# Side-chain swaps in an antibody against an Immunity protein 30 domain-containing protein

The target is an Immunity protein 30 domain-containing protein from Bacillota: MDKKSLFEILLDSSSNDAEKDDAVIELGINFQDEETVDFLIKVSNDSNFDEMIVASCGESLGQIWLRTQRIDYEKLTCLRGIALSEALSLIKAKRPDWYKTYLDLYPKS

The starting antibody Fv, numbered sequentially along each chain, is: VH: QVQLVQSGAEVKKPGASVKVSCKASGYRFIVFAIHWVRQAPGQGLEWMGYISPLNGETKYNEKFKGKATMTSDTSASTAYMELSSLRSDDTAVYYCARKKPNDMALAYWGQGTTVTVSS VL: DIVMTQSPSTLSASVGDRVTITCKASQSILIMLAWYQQKPGKAPKLLISDASTLQSGVPSRFSGSGSGTEFTLTISSLQPDDFATYFCQQYFSDPWTFGQGTKLEIK

Predicted structure:
Amino acid sequence: MDKKSLFEILLDSSSNDAEKDDAVIELGINFQDEETVDFLIKVSNDSNFDEMIVASCGESLGQIWLRTQRIDYEKLTCLRGIALSEALSLIKAKRPDWYKTYLDLYPKS
Amino acid sequence: QVQLVQSGAEVKKPGASVKVSCKASGYRFIVFAIHWVRQAPGQGLEWMGYISPLNGETKYNEKFKGKATMTSDTSASTAYMELSSLRSDDTAVYYCARKKPNDMALAYWGQGTTVTVSS
Amino acid sequence: DIVMTQSPSTLSASVGDRVTITCKASQSILIMLAWYQQKPGKAPKLLISDASTLQSGVPSRFSGSGSGTEFTLTISSLQPDDFATYFCQQYFSDPWTFGQGTKLEIK
Repeated sequence: MDKKSLFEILLDSSSNDAEKDDAVIELGINFQDEETVDFLIKVSNDSNFDEMIVASCGESLGQIWLRTQRIDYEKLTCLRGIALSEALSLIKAKRPDWYKTYLDLYPKS
Repeated sequence: QVQLVQSGAEVKKPGASVKVSCKASGYRFIVFAIHWVRQAPGQGLEWMGYISPLNGETKYNEKFKGKATMTSDTSASTAYMELSSLRSDDTAVYYCARKKPNDMALAYWGQGTTVTVSS
Repeated sequence: DIVMTQSPSTLSASVGDRVTITCKASQSILIMLAWYQQKPGKAPKLLISDASTLQSGVPSRFSGSGSGTEFTLTISSLQPDDFATYFCQQYFSDPWTFGQGTKLEIK
């Protein structure tokens, strides 16, 4: 399914949560462009999406960055809650150097 | 509080170059990209691109490739934009701007730097 | 490039009026649209991001709506401080592009 159709599934109020979650997962598997990354961040921050979909956004973003071997720390700062936790969990497991860099860039207090 | 303070107005002749500065304060400079936006007299806004101070990565609007060069100096918390081979249609106000967390829109803006190119 | 077209280009209105400014994208930008206010000699001020999210410190009389290709900025009861030029901007696809602006003038 092409990128635009997957985005439309996520924006269509008649799509159920399972269809939306599948679209998020497919975006993470098959796409890595800036539009896809930015869209996943926007979905993850929209309170109208179920927590399962939001968590999948975090995982898909982590997968994109790991697959491309390029992390965007500024965009990582745009995540929060379960999406951030899922992305950081994956990054910590697969690229602990990236995880350490993130903590150094955004120290608590 | 986040502040972006730009260098002062410049008057240049055609063929010269100019380097505009944008000094950041109130946050950790390397964490956010600095975007550049221009506004010709009486005209709308044009996005020129950005530089990420963390790794020096740049992205340019294709229209400004070859015209603009964006750099940064992390030790000075300052971003720069150099315009080369100036022409009269490069006359504009040039802004630096930055996003905020959880937002992709440009929330913080410098005061602007007027560059005037005239013979 | 995604072309952002605002209408009207100039709008004359009185204090207390409800005003609506529209922005049309040449292709879908989902909800990735911002509204800015600019007064003469000043930098743009971000009012709304993500089509409808009001920025901190912006009066509640400002609202935004829309998705896909059509978006609106509404001022529910115009105040003297609101006379300015308004720009929409998409940040869905590079290069980011602005609408041509809507100048809101005193009638």

Every structure and every effect on binding described here is predicted by computation, not measured.

## Heavy CDR-H1

The first step, heavy V31L, is predicted to be harmless, ranking about level with the start. Valine rests against target L105 and Y106. Leucine keeps both contacts and adds a backbone hydrogen bond to Y106, but heavy L54 loses its hold on target Y73 and L105. Gain and loss may cancel, and the start remains the incumbent, the best design so far.

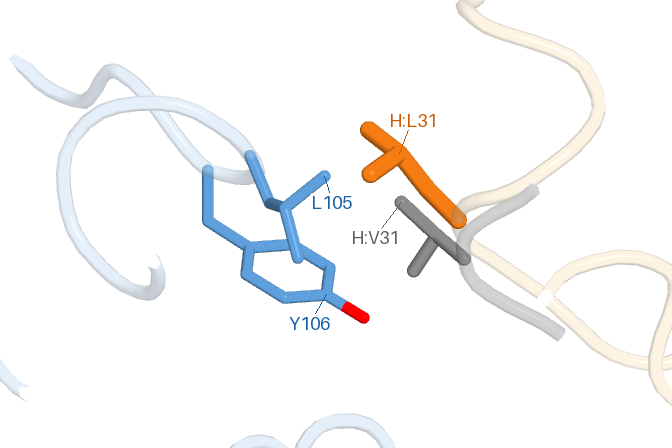
Heavy V31L beside target L105 and Y106, with the old side chain in gray, the new one in orange and target residues in blue. These views use one predicted model apiece and draw its polar contacts as dashes; a bond that most other predictions lack is treated as absent in the text.

Heavy A33K is also predicted to be harmless. Alanine forms a backbone hydrogen bond with target E74. Lysine retains it, lies against E74 and makes salt bridges to target D72 and E74, while heavy Y50 gains a hydrogen bond to target E34. These pairings may only repay the cost of taking polar groups out of water. The swap is not kept.

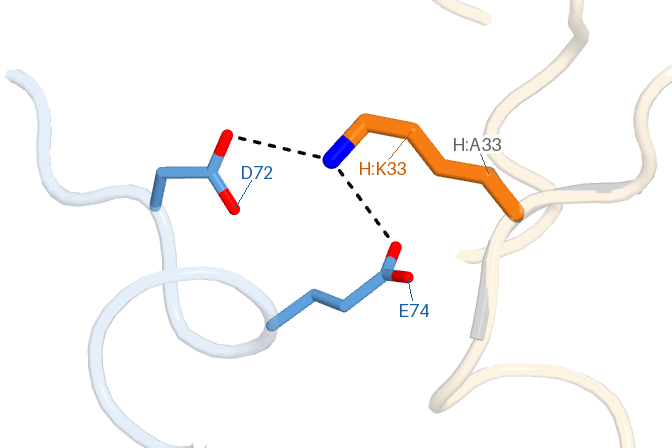
Heavy A33K with target D72 and E74.

## Light CDR-L3 and CDR-L1

Light F92D, in CDR-L3, is predicted to be very harmful. The phenylalanine ring lies against target F7 and E35, whereas the aspartate variant cannot be placed on the target with confidence. A short acid probably cannot replace the ring's broad nonpolar surface, and E35 may repel it. The incumbent stands.

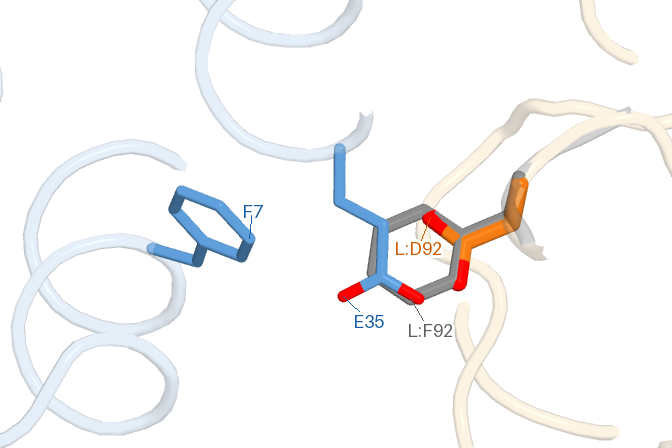
Light F92D, overlaid on the incumbent's pose, with target F7 and E35.

The prediction for light L30R, in CDR-L1, is likewise strongly harmful. Leucine sits in a hydrophobic patch formed by target F7, L11 and F39. Arginine yields no reliable model of the complex, plausibly because it brings a charge to a surface suited to hydrocarbon. Leucine stays.

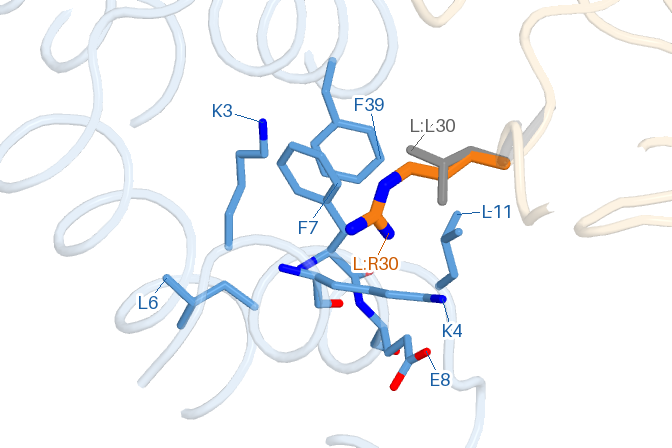
Light L30R, overlaid on the incumbent's pose, with target residues including F7, L11 and F39.

Two positions along, light M32Q is predicted to be harmless. Methionine touches target D38 and K42. Glutamine keeps only the K42 contact, and elsewhere heavy F32 comes to rest on target Y106. The position seems to tolerate a polar side chain of similar length, but the incumbent is unchanged.

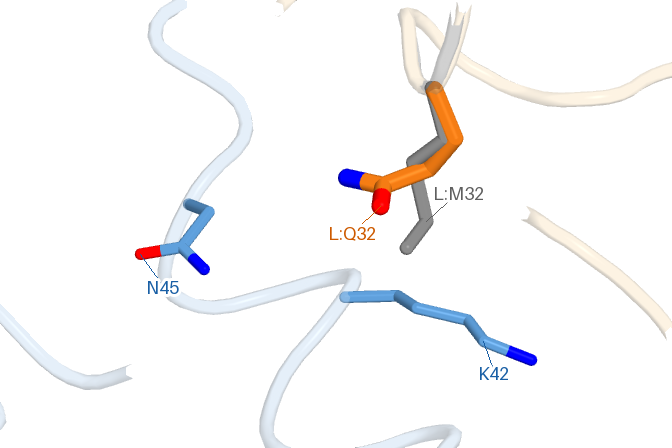
Light M32Q near target K42 and N45, with the old binder overlaid on the new pose.

## Heavy CDR-H3

Heavy M104E is predicted to be helpful, and this variant becomes the incumbent. Methionine lies against target D38, I41 and K42. Glutamate contacts target K42 and C78 and forms a salt bridge with K42, which also gains a backbone hydrogen bond with light Y91. The likely benefit is that glutamate still offers a short carbon chain for packing while answering the charge of this helical lysine.

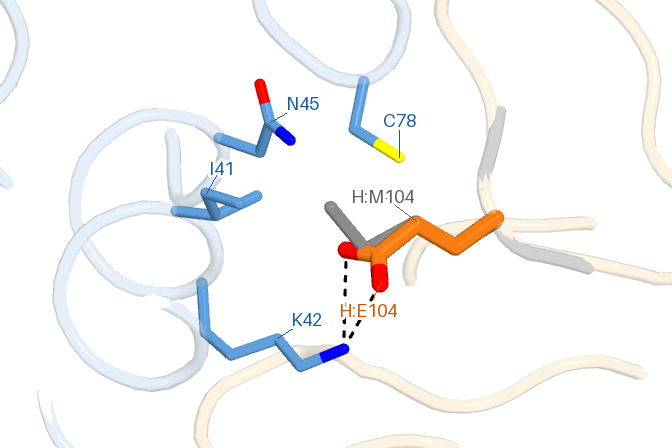
Heavy M104E among target I41, K42, N45 and C78, with the old binder overlaid on the new pose.

Next door, heavy D103M is predicted to be helpful too, and it is carried forward with heavy E104. Neither aspartate nor methionine holds a steady contact with the target. Elsewhere, heavy E57 loses its salt bridge to target R70, and heavy K99 loses a hydrogen bond to target T77 and its contact with target C78. The contacts do not explain the improvement.

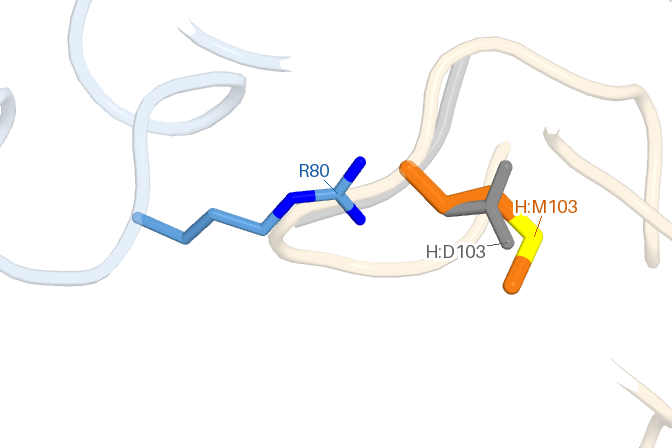
Heavy D103M with target R80.

## The light chain around target L11 and K42

Light F92E is predicted to be very harmful. In the current incumbent the ring lies against target L11, F39 and K42, a change of neighbors suggesting that the light chain now sits differently. With glutamate, no dependable complex emerges. Both acids fare badly here despite their different lengths, which points to a need for the ring's nonpolar bulk or an intolerance of negative charge.

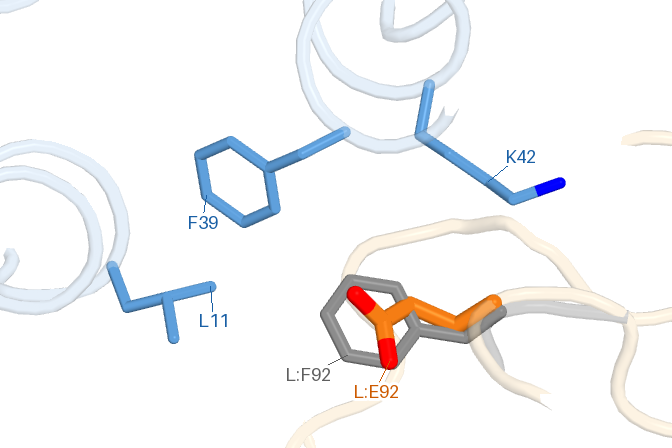
Light F92E, overlaid on the incumbent's pose, with target L11, F39 and K42.

The next step, light L30V, is predicted to be strongly harmful. Leucine now reaches target L11, K42, V43 and F49, while the valine variant has no convincing placement. Valine is also hydrophobic, but it is shorter and branches closer to the backbone, so reach and shape probably matter as well.

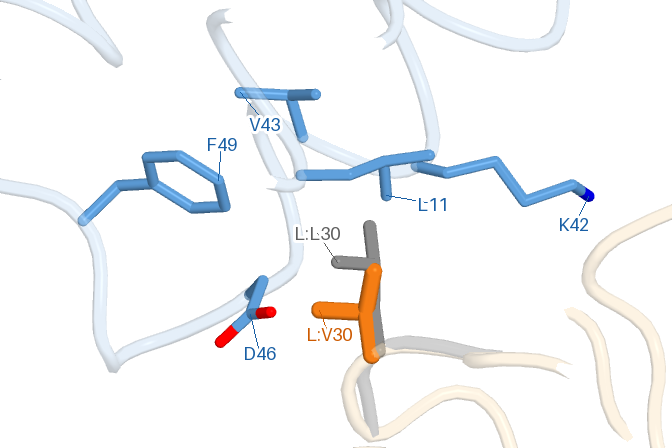
Light L30V, overlaid on the incumbent's pose, with target L11, K42, V43, D46 and F49.

At the same position, light L30D is predicted to be very harmful as well. Again the complex cannot be modelled reliably. Aspartate could in principle pair with target K42, but it would give up leucine's fit against target L11, V43 and F49. Like arginine and valine, it seems a poor match for this patch, and the incumbent keeps both light L30 and light F92.

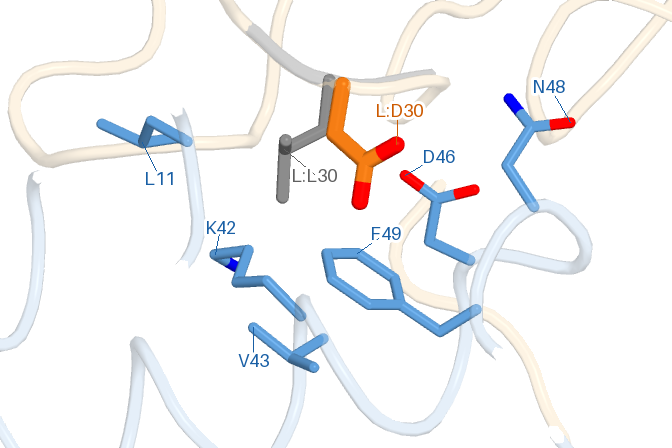
Light L30D, overlaid on the incumbent's pose, with target residues including L11, K42, V43 and F49.

## Heavy CDR-H2 and CDR-H1

In CDR-H2, heavy Y50F is predicted to be harmless. Tyrosine only grazes target E34, and phenylalanine, which lacks the hydroxyl, makes no lasting contact with the target. The hydroxyl apparently contributes little, and the incumbent holds its place.

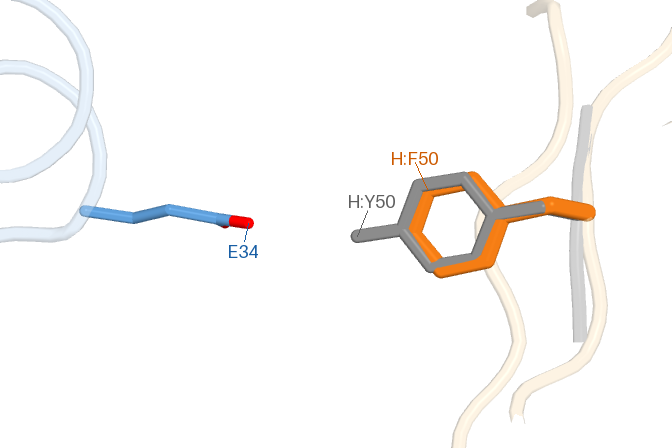
Heavy Y50F with target E34.

Back in CDR-H1, heavy V31G is predicted to be very helpful and gives a new incumbent. Glycine gives up valine's packing against target L105 and Y106 but keeps the backbone hydrogen bond to Y106, which valine also makes by this stage. Heavy I30 gains contact with target L105, and heavy F32 with target E74 and T77, although heavy L54 leaves target Y73. With no side chain and a freer backbone, glycine may let its neighbors settle onto the target in a way that neither valine nor leucine allows.

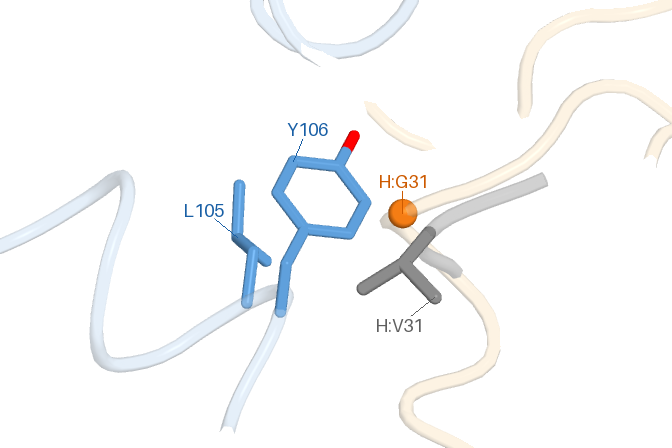
Heavy V31G with target L105 and Y106.

## Positions facing the target's loops

Light I31R, in CDR-L1, is predicted to be harmless. Isoleucine simply rests on target D46. Arginine adds a salt bridge and a backbone hydrogen bond to D46, a hydrogen bond to target S47 and contact with target N48, to which light S67 also bonds. Polar contacts on a loop may be worth little because water competes for them. The swap is not carried forward.

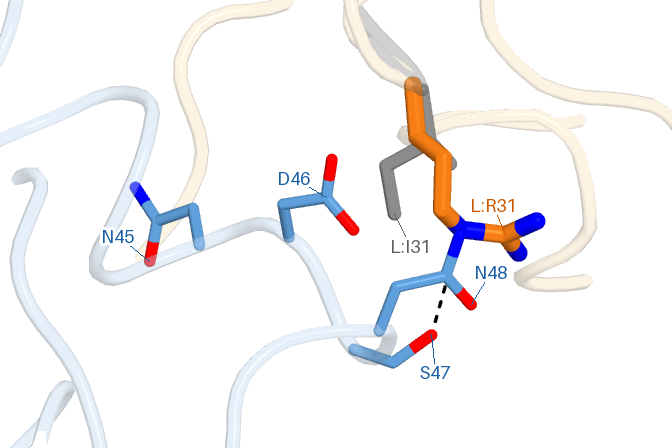
Light I31R with target N45, D46, S47 and N48.

For heavy M103E, in CDR-H3, the predicted effect is harmful, so methionine stays. Methionine now brushes target C78 and R80. Glutamate touches these and target T77 just as lightly, forming no salt bridge with R80. Heavy F32 loses its contacts with target E74 and T77, though heavy K99 regains target C78 and heavy E57 moves away from the like-charged target E34. Since both acids rank below methionine here, a negative charge without a partner may be the liability.

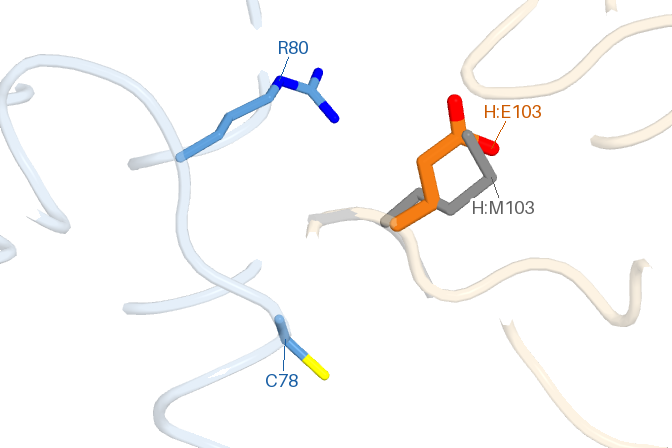
Heavy M103E with target C78 and R80.

Heavy G31K, in CDR-H1, is predicted to be very harmful. Glycine contributes a backbone hydrogen bond to target Y106, while the lysine variant has no trustworthy placement. Size alone is an incomplete explanation, because leucine matches valine earlier. Lysine probably both undoes the close fit that glycine permits and puts a charge beside target L105 and Y106. Glycine is retained.

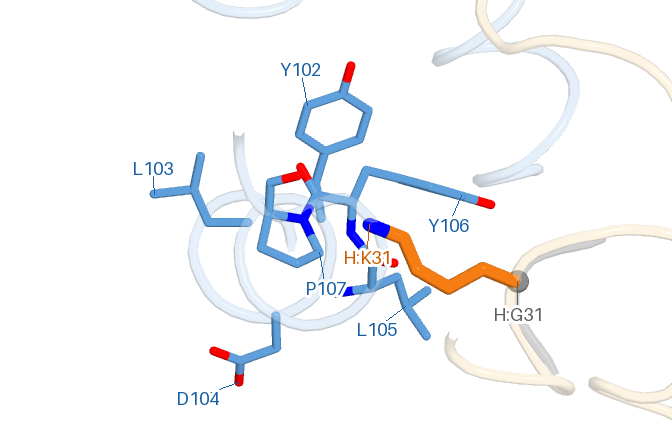
Heavy G31K, overlaid on the incumbent's pose, with target Y102 through P107.

## What this target wants from a binder

The best design carries heavy V31G, D103M and M104E: VH: QVQLVQSGAEVKKPGASVKVSCKASGYRFIGFAIHWVRQAPGQGLEWMGYISPLNGETKYNEKFKGKATMTSDTSASTAYMELSSLRSDDTAVYYCARKKPNMEALAYWGQGTTVTVSS VL: DIVMTQSPSTLSASVGDRVTITCKASQSILIMLAWYQQKPGKAPKLLISDASTLQSGVPSRFSGSGSGTEFTLTISSLQPDDFATYFCQQYFSDPWTFGQGTKLEIK

It ranks far above the start, and its interface is predicted with confidence.

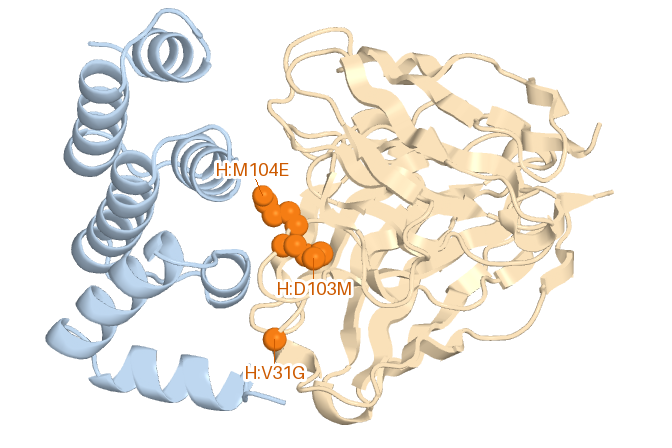
The whole final complex, with the target in pale blue, the binder in pale orange and side chains that differ from the start as orange spheres.

On the light chain, the predictions favor well-fitted hydrophobic side chains: L30 against target L11, K42 and F49, and F92 against target F39 and K42. On the heavy chain, they favor glutamate at 104, which pairs with target K42 and hydrogen-bonds to target N45, and methionine over an acid at 103. They also favor glycine at heavy 31, flanked by heavy I30 on target L105 and heavy F32 on target E74, T77 and Y106.

The final model also includes hydrogen bonds from heavy N102 to target T77, L79 and R80, and salt bridges from heavy K59 to target E34 and from light D50 to target R80, though no swap tests these positions.

The predictions argue against acids at light 92 or heavy 103, against arginine, aspartate or the shorter valine at light 30, and against lysine at heavy 31. Extra salt bridges from heavy 33 or light 31 bring no predicted gain, so more contacts alone do not make a better design.